# A nanobody against a YfbU family protein, replacement by replacement

A phenylalanine on a helix stood at the centre of this site, with several nanobody side chains gathered around its ring. It belonged to the target, a YfbU family protein from Bacillota. Every structure and binding effect described here was computed rather than measured.

Target sequence: MELTRVERIILANQYRILEALYPEDAESYANNRKALEEGFELHYSELFGSLSENELNSEECREVIEILNLYRALTFSYEELEDKSDLDEYAVMFRGFDLNDEYEGKRVIYARYFINDLDRFEELKYGKSYAECNSHSEMMPKYRRMLDKWQKLGKSFELTKDQIISIVK

Starting nanobody: QVQLQESGGGLVQPGGSLRLSCAASGFTFSKHFMYWVRQAPEKGLEWVSTINFSGGVAYYKDSVKGRFTVSRDNAKNTLYLQMNSLKPEDAAQYYCATAQEDDDLPGYRGQGTQVTVSS

The two are predicted to dock like this:
Amino acid sequence: MELTRVERIILANQYRILEALYPEDAESYANNRKALEEGFELHYSELFGSLSENELNSEECREVIEILNLYRALTFSYEELEDKSDLDEYAVMFRGFDLNDEYEGKRVIYARYFINDLDRFEELKYGKSYAECNSHSEMMPKYRRMLDKWQKLGKSFELTKDQIISIVK
Amino acid sequence: QVQLQESGGGLVQPGGSLRLSCAASGFTFSKHFMYWVRQAPEKGLEWVSTINFSGGVAYYKDSVKGRFTVSRDNAKNTLYLQMNSLKPEDAAQYYCATAQEDDDLPGYRGQGTQVTVSS
């Protein structure tokens, strides 16, 4: 990894600030600062170990949020039904994505971040303190079919029983 | 333009009660989920409650369940939060909020109303 001289001095200065703010970790920060000041290029990539190499782009993030909105619509509509016969409550529960799948794994992490860290869609925790969002099976093809059906219903948050059944089938 | 105005905050003793109101305008109130969120000094925003369009279904953060009741009057475009058995940890700036479905960070919210709980 290469860093410009400007990038090196900015990072070195930030590590000096961290040394002063967090004395209990100062040795680690000072080592990173020294590598930047002296130009030990081999160690530059280690400074980025906390950064994920791949990003989930804005469109992909919005798709996950849309899926969460869909399950909000399903959950609240289901709860308001007077007659819940013939409709399994687990069919309206958001199960997450497949953590072991290369494509869906990042979506698990994003859903966890949005629900647990940003305190959004708390009803999708189903009474637990933490939403794992790990379905252990591929879900995205199903979610995209469900979103298409929901879109055709005007993305209503007040769904009838038949509309819920149609979406989740 | 969306406008939300909270009121009803104040100073209350531990164990006391307050009723917050939120007057809404600039959107079709009855077609939006409504939220209460709060922020203590030097802390992030914390979700408190969610209520659906009709007011028939509500969800609460565990720490306020049984003490707080959210409600809405769609004829008056007003959201309410009845807070009973108040504790020092409930002291915060309280905001009513509504979120757009796909870009709700941060959603629309008012200026807030201060709730202070002190002995």

Numbering runs sequentially along each chain and follows no antibody scheme. The central phenylalanine, target F76, met binder F33, N52, T50, V57 and Y59. Nearby, target E80 made hydrogen bonds with binder N52 and S54, while CDR3 reached target F114 and R120. Each mutant was compared with its parent, the best design up to that point.

## S54F

Binder S54, in CDR2, hydrogen-bonded to target E80. Its replacement by phenylalanine was predicted to impair binding severely, and no reliable pose emerged. Phenylalanine has no hydroxyl to offer a carboxylate, and its ring probably crowded the site.

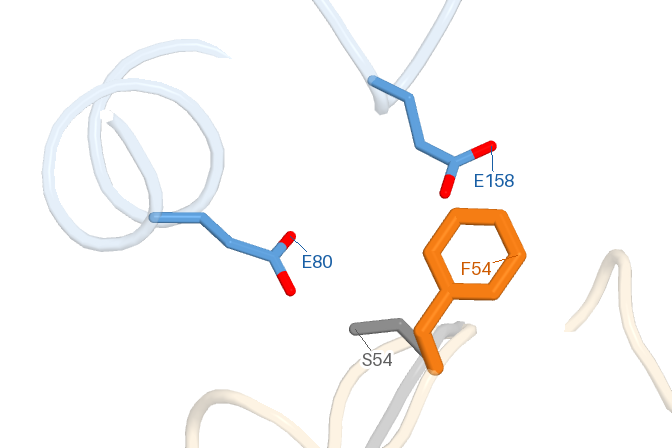
Binder S54F laid onto the parent's pose, with the old side chain gray, the new one orange, and target E80 and E158 blue. Only one of the repeated predictions is pictured each time, with dashes for its possible hydrogen bonds; only those that persist from model to model count as bonds in the text.

## F33Q

In CDR1, binder F33 rested against target R72, F76 and F157. Glutamine here was predicted to impair binding greatly. The complex could not be modelled with confidence, but a flexible amide was presumably a poor substitute for a ring among two aromatics and an arginine.

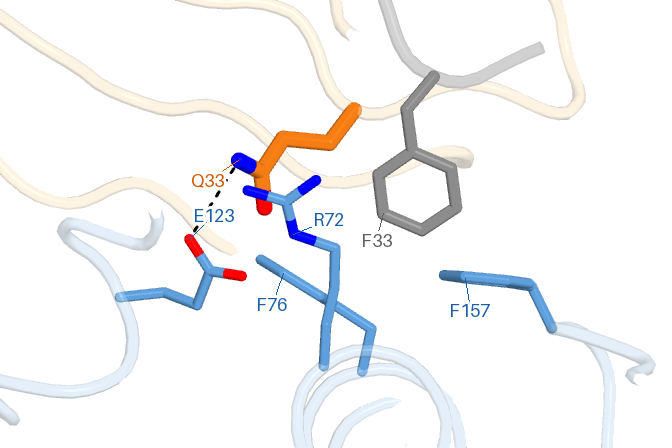
Binder F33Q with target R72, F76, E123 and F157.

## F33L and L105Q

This mutant put leucine in place of binder F33, beside the same target cluster, and glutamine in place of CDR3 L105, which touched target F114. The pair was predicted to impair binding sharply and gave no dependable pose. Either replacement could have weakened nonpolar packing, and their effects could not be separated.

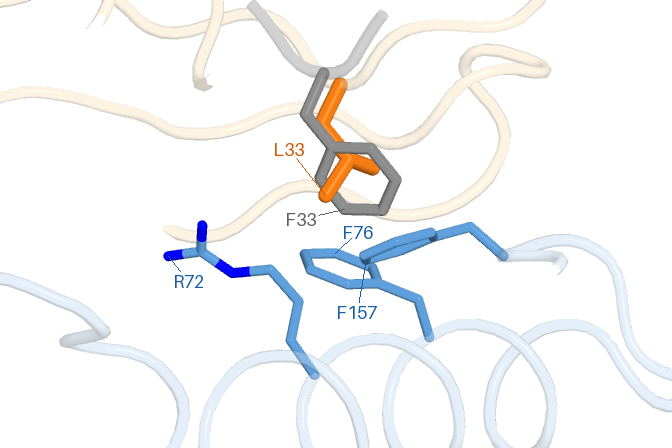
Binder F33L with target R72, F76 and F157.

## V57W

Binder V57, in CDR2, lay against target F76, E79 and E80. Tryptophan was predicted to impair binding by a wide margin, leaving the pose uncertain. A space that suited valine was probably too small for an indole.

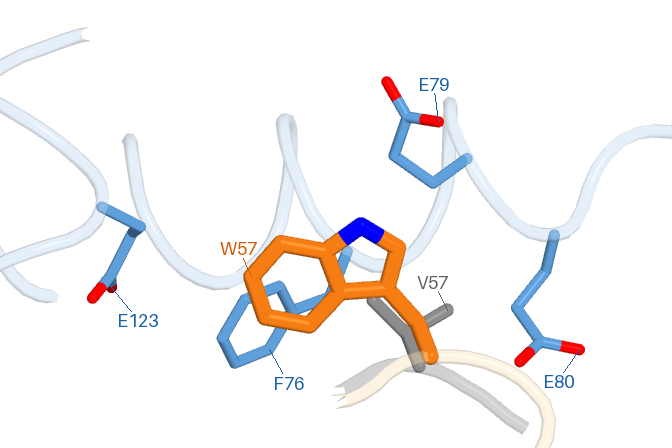
Binder V57W with target F76, E79, E80 and E123.

## D103Y

Binder D103, in CDR3, had no lasting contact with the target. Exchanging it for tyrosine was predicted to improve binding, and this mutant became the parent.

The new ring leaned on target I65, plausibly covering nonpolar surface that aspartate had left unused. Elsewhere, binder Y59 gained packing and a hydrogen bond with target E79, while binder D62 came near the like-charged target E122. The effect therefore may not have been purely local.

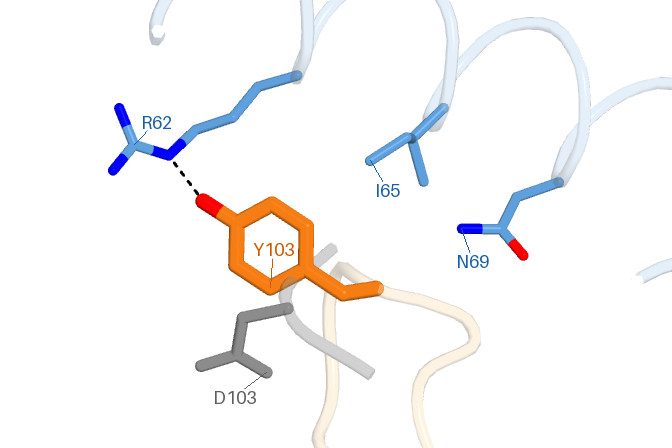
Binder D103Y with target R62, I65 and N69.

## S54N

Asparagine replaced binder S54, the hydrogen-bond partner of target E80. The mutant was predicted to impair binding heavily and had no trustworthy pose. Since asparagine can also donate hydrogen bonds, polarity alone seemed insufficient. Taken with S54F, this suggested a need for serine's small size and short reach.

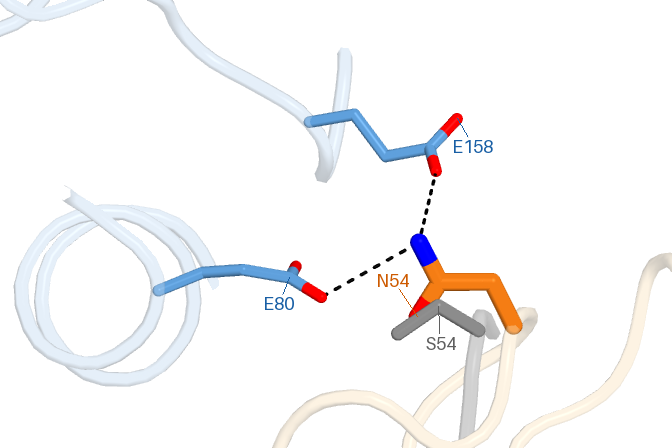
Binder S54N with target E80 and E158.

## D104L

Binder D104, in CDR3, made a backbone hydrogen bond with target R120. Leucine was predicted to leave binding about the same, so the parent stayed. The new side chain settled against target I65 and F114, but these contacts brought no evident gain and did not explain the result.

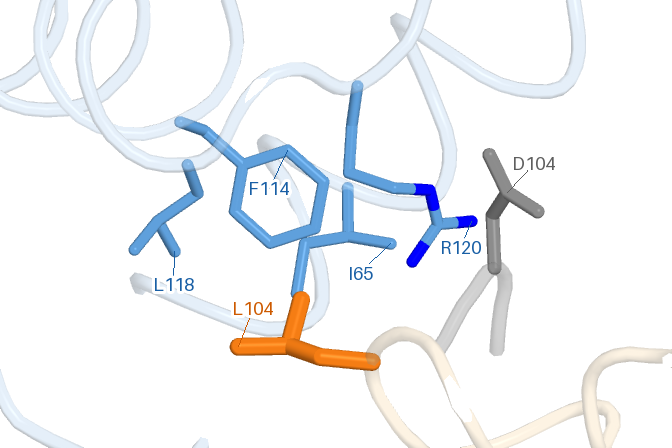
Binder D104L with target I65, F114, L118 and R120, the parent laid onto the new pose.

## D104S

Serine next took the place of binder D104, with its backbone bond to target R120. Predicted binding was essentially unchanged, and aspartate was kept. Serine only grazed target I65 and F114. Binder Y59 lost its contacts with target E79, while binder D62 no longer sat close to target E122, changes that may have offset each other.

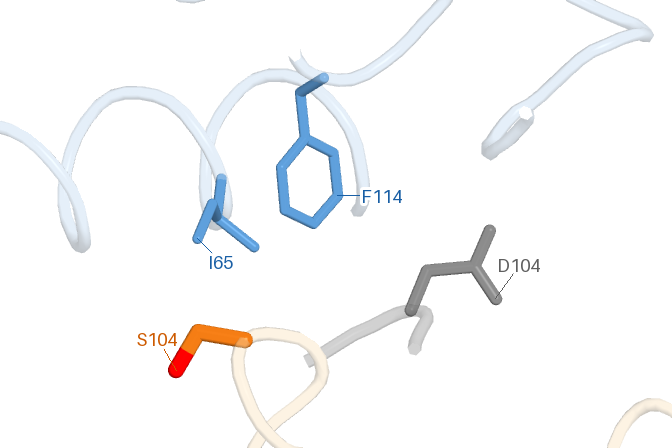
Binder D104S with target I65 and F114, the parent laid onto the new pose.

## N52D

Binder N52, in CDR2, touched target F76 and hydrogen-bonded to target E80. Aspartate was predicted to impair binding drastically, and no convincing pose was found. The two side chains are alike in shape, but the replacement swaps a hydrogen-bond donor for a negative charge, which E80 probably repelled.

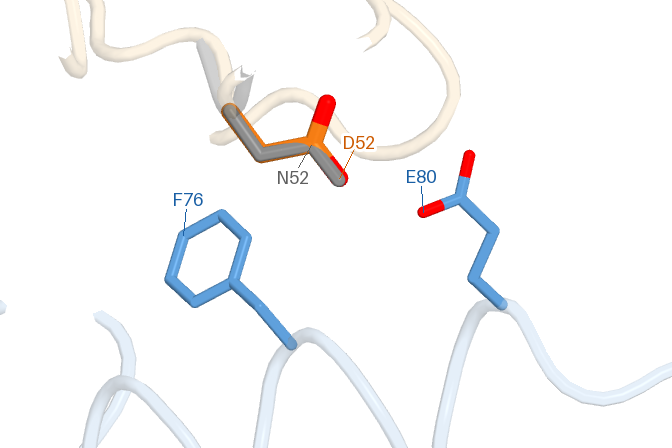
Binder N52D laid onto the parent's pose, with target F76 and E80.

## F33W and D104F

Tryptophan replaced binder F33, which met target R72, F76 and F157, and phenylalanine replaced binder D104, the backbone partner of target R120. Together they were predicted to impair binding severely, with no reliable pose. Because position 104 had tolerated other residues and position 33 had not, the bulky tryptophan was the likelier cause, though neither replacement was tested alone.

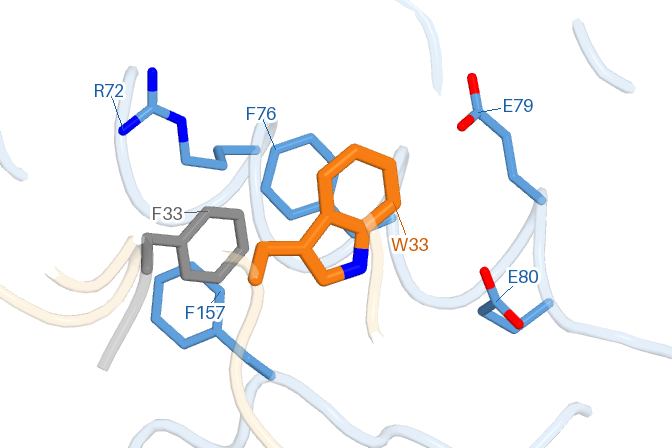
Binder F33W with target R72, F76, E79, E80 and F157.

## T50D

In this parent, binder T50 of CDR2 only brushed target R72 and F76. Aspartate there was predicted to impair binding greatly, and the binder could not be placed confidently. Such light contacts hardly explained the result. One possibility was the cost of stripping water from a carboxylate beside F76.

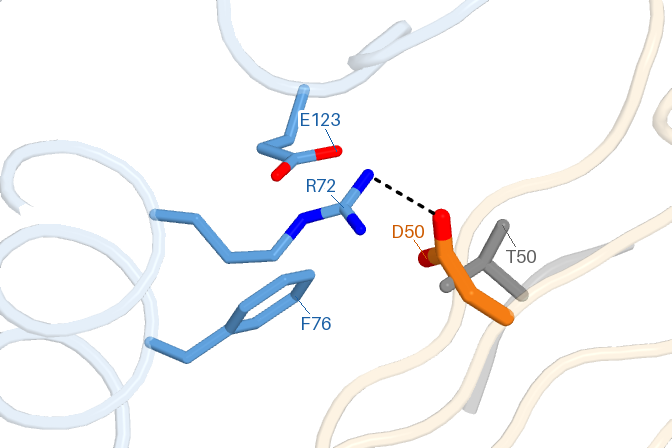
Binder T50D with target R72, F76 and E123.

## G56D

Binder G56, in CDR2, made glancing contact with target E80. Replacement by aspartate was predicted to impair binding, and it was not kept.

The new carboxylate sat close to that of E80, and repulsion probably shifted the loop. Binder N52 and V57 lost their packing against target F76, as did binder Y59 against target E79. New contacts, from binder F53 and S54 to target E80 and from Y59 to target E122, apparently did not compensate.

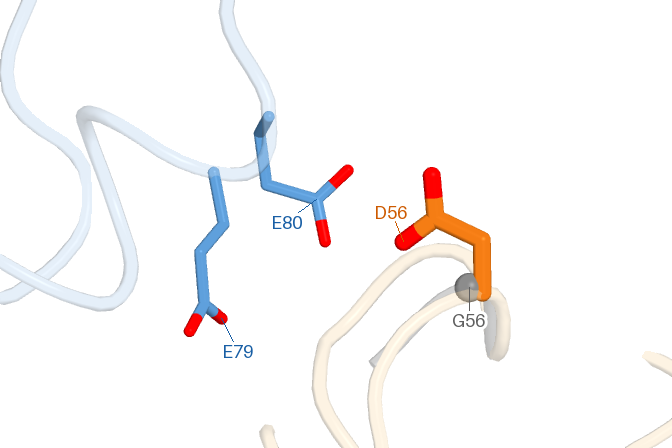
Binder G56D with target E79 and E80, the parent laid onto the new pose.

## H32S and G107Y

Neither binder H32 in CDR1 nor G107 in CDR3 touched the target consistently. Changing them to serine and tyrosine, respectively, was predicted to improve binding, and both joined D103Y in the new parent.

S32 still made no steady contact, whereas Y107 lay against target R120. Aromatic rings pair well with arginine's flat, charged end, which offered a likely reason, although this mutant alone could not assign the credit.

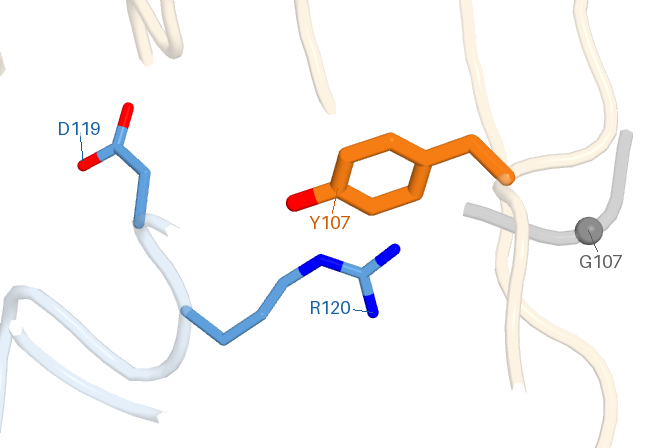
Binder G107Y with target D119 and R120, the previous parent laid onto the new pose.

## D104P

In the new parent, binder D104 no longer held a steady target contact. Proline was predicted to improve binding and was carried forward.

Its ring nestled against target I65, F114 and F121, and the backbone hydrogen bond to target R120 returned. Binder E101 also gained a backbone hydrogen bond with target N69 and packing against target F157. Leucine had reached much of this patch without benefit, so proline may have helped by restraining the loop. Leucine was tested in an earlier parent, however, which limited the comparison.

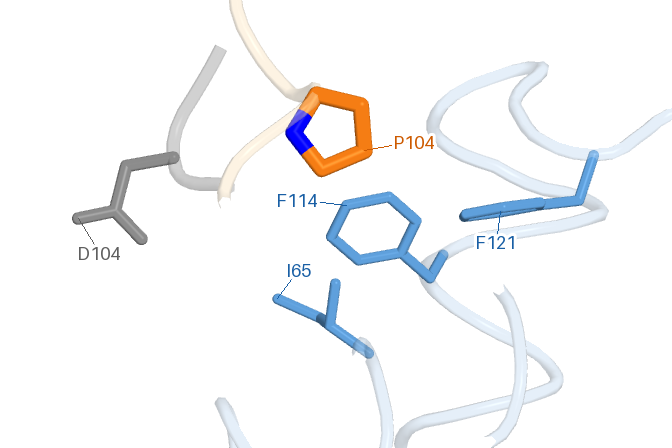
Binder D104P with target I65, F114 and F121, the previous parent laid onto the new pose.

## Y107Q

Binder Y107 now both rested on target R120 and hydrogen-bonded to it. Glutamine was predicted to impair binding, so tyrosine remained. Q107 formed no lasting contact, supporting the inference that tyrosine's hold on R120 mattered.

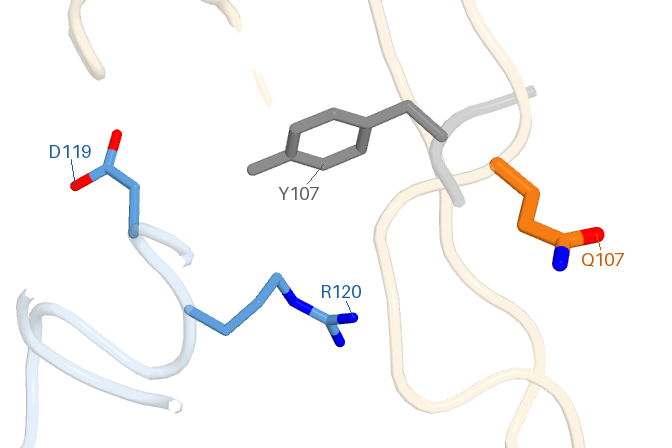
Binder Y107Q with target D119 and R120.

## The design with H32S, D103Y, D104P and G107Y

The best design of the series carried these four replacements. Together they were predicted to improve binding greatly over the start, and the interface was modelled with confidence.

Final nanobody: QVQLQESGGGLVQPGGSLRLSCAASGFTFSKSFMYWVRQAPEKGLEWVSTINFSGGVAYYKDSVKGRFTVSRDNAKNTLYLQMNSLKPEDAAQYYCATAQEDYPLPYYRGQGTQVTVSS

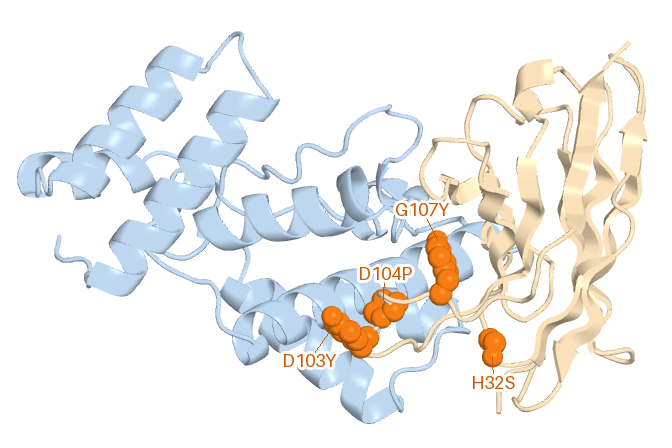
The whole final complex, with the target pale blue, the binder pale orange, and side chains that differ from the start as orange spheres.

## What this target wants from a binder

Around target F76, the predictions favored a closely fitted core: phenylalanine at binder position 33 and a compact valine at 57. Facing target E80, they favored small, neutral hydrogen-bond donors, specifically asparagine at binder 52 and serine at 54.

CDR3 offered more room for change. There the predictions favored tyrosine at 103, although its contact with target I65 did not persist in the final model. They also favored proline at 104 against target I65, F114 and F121, and tyrosine at 107 against target R120. Binder L105 stayed against target F114 but was never varied alone.

The replacements to avoid, by these predictions, were larger side chains at binder 54 or 57, departures from phenylalanine at 33, and negative charges at 50, 52 or 56, close to the target's central ring and its acidic neighbours.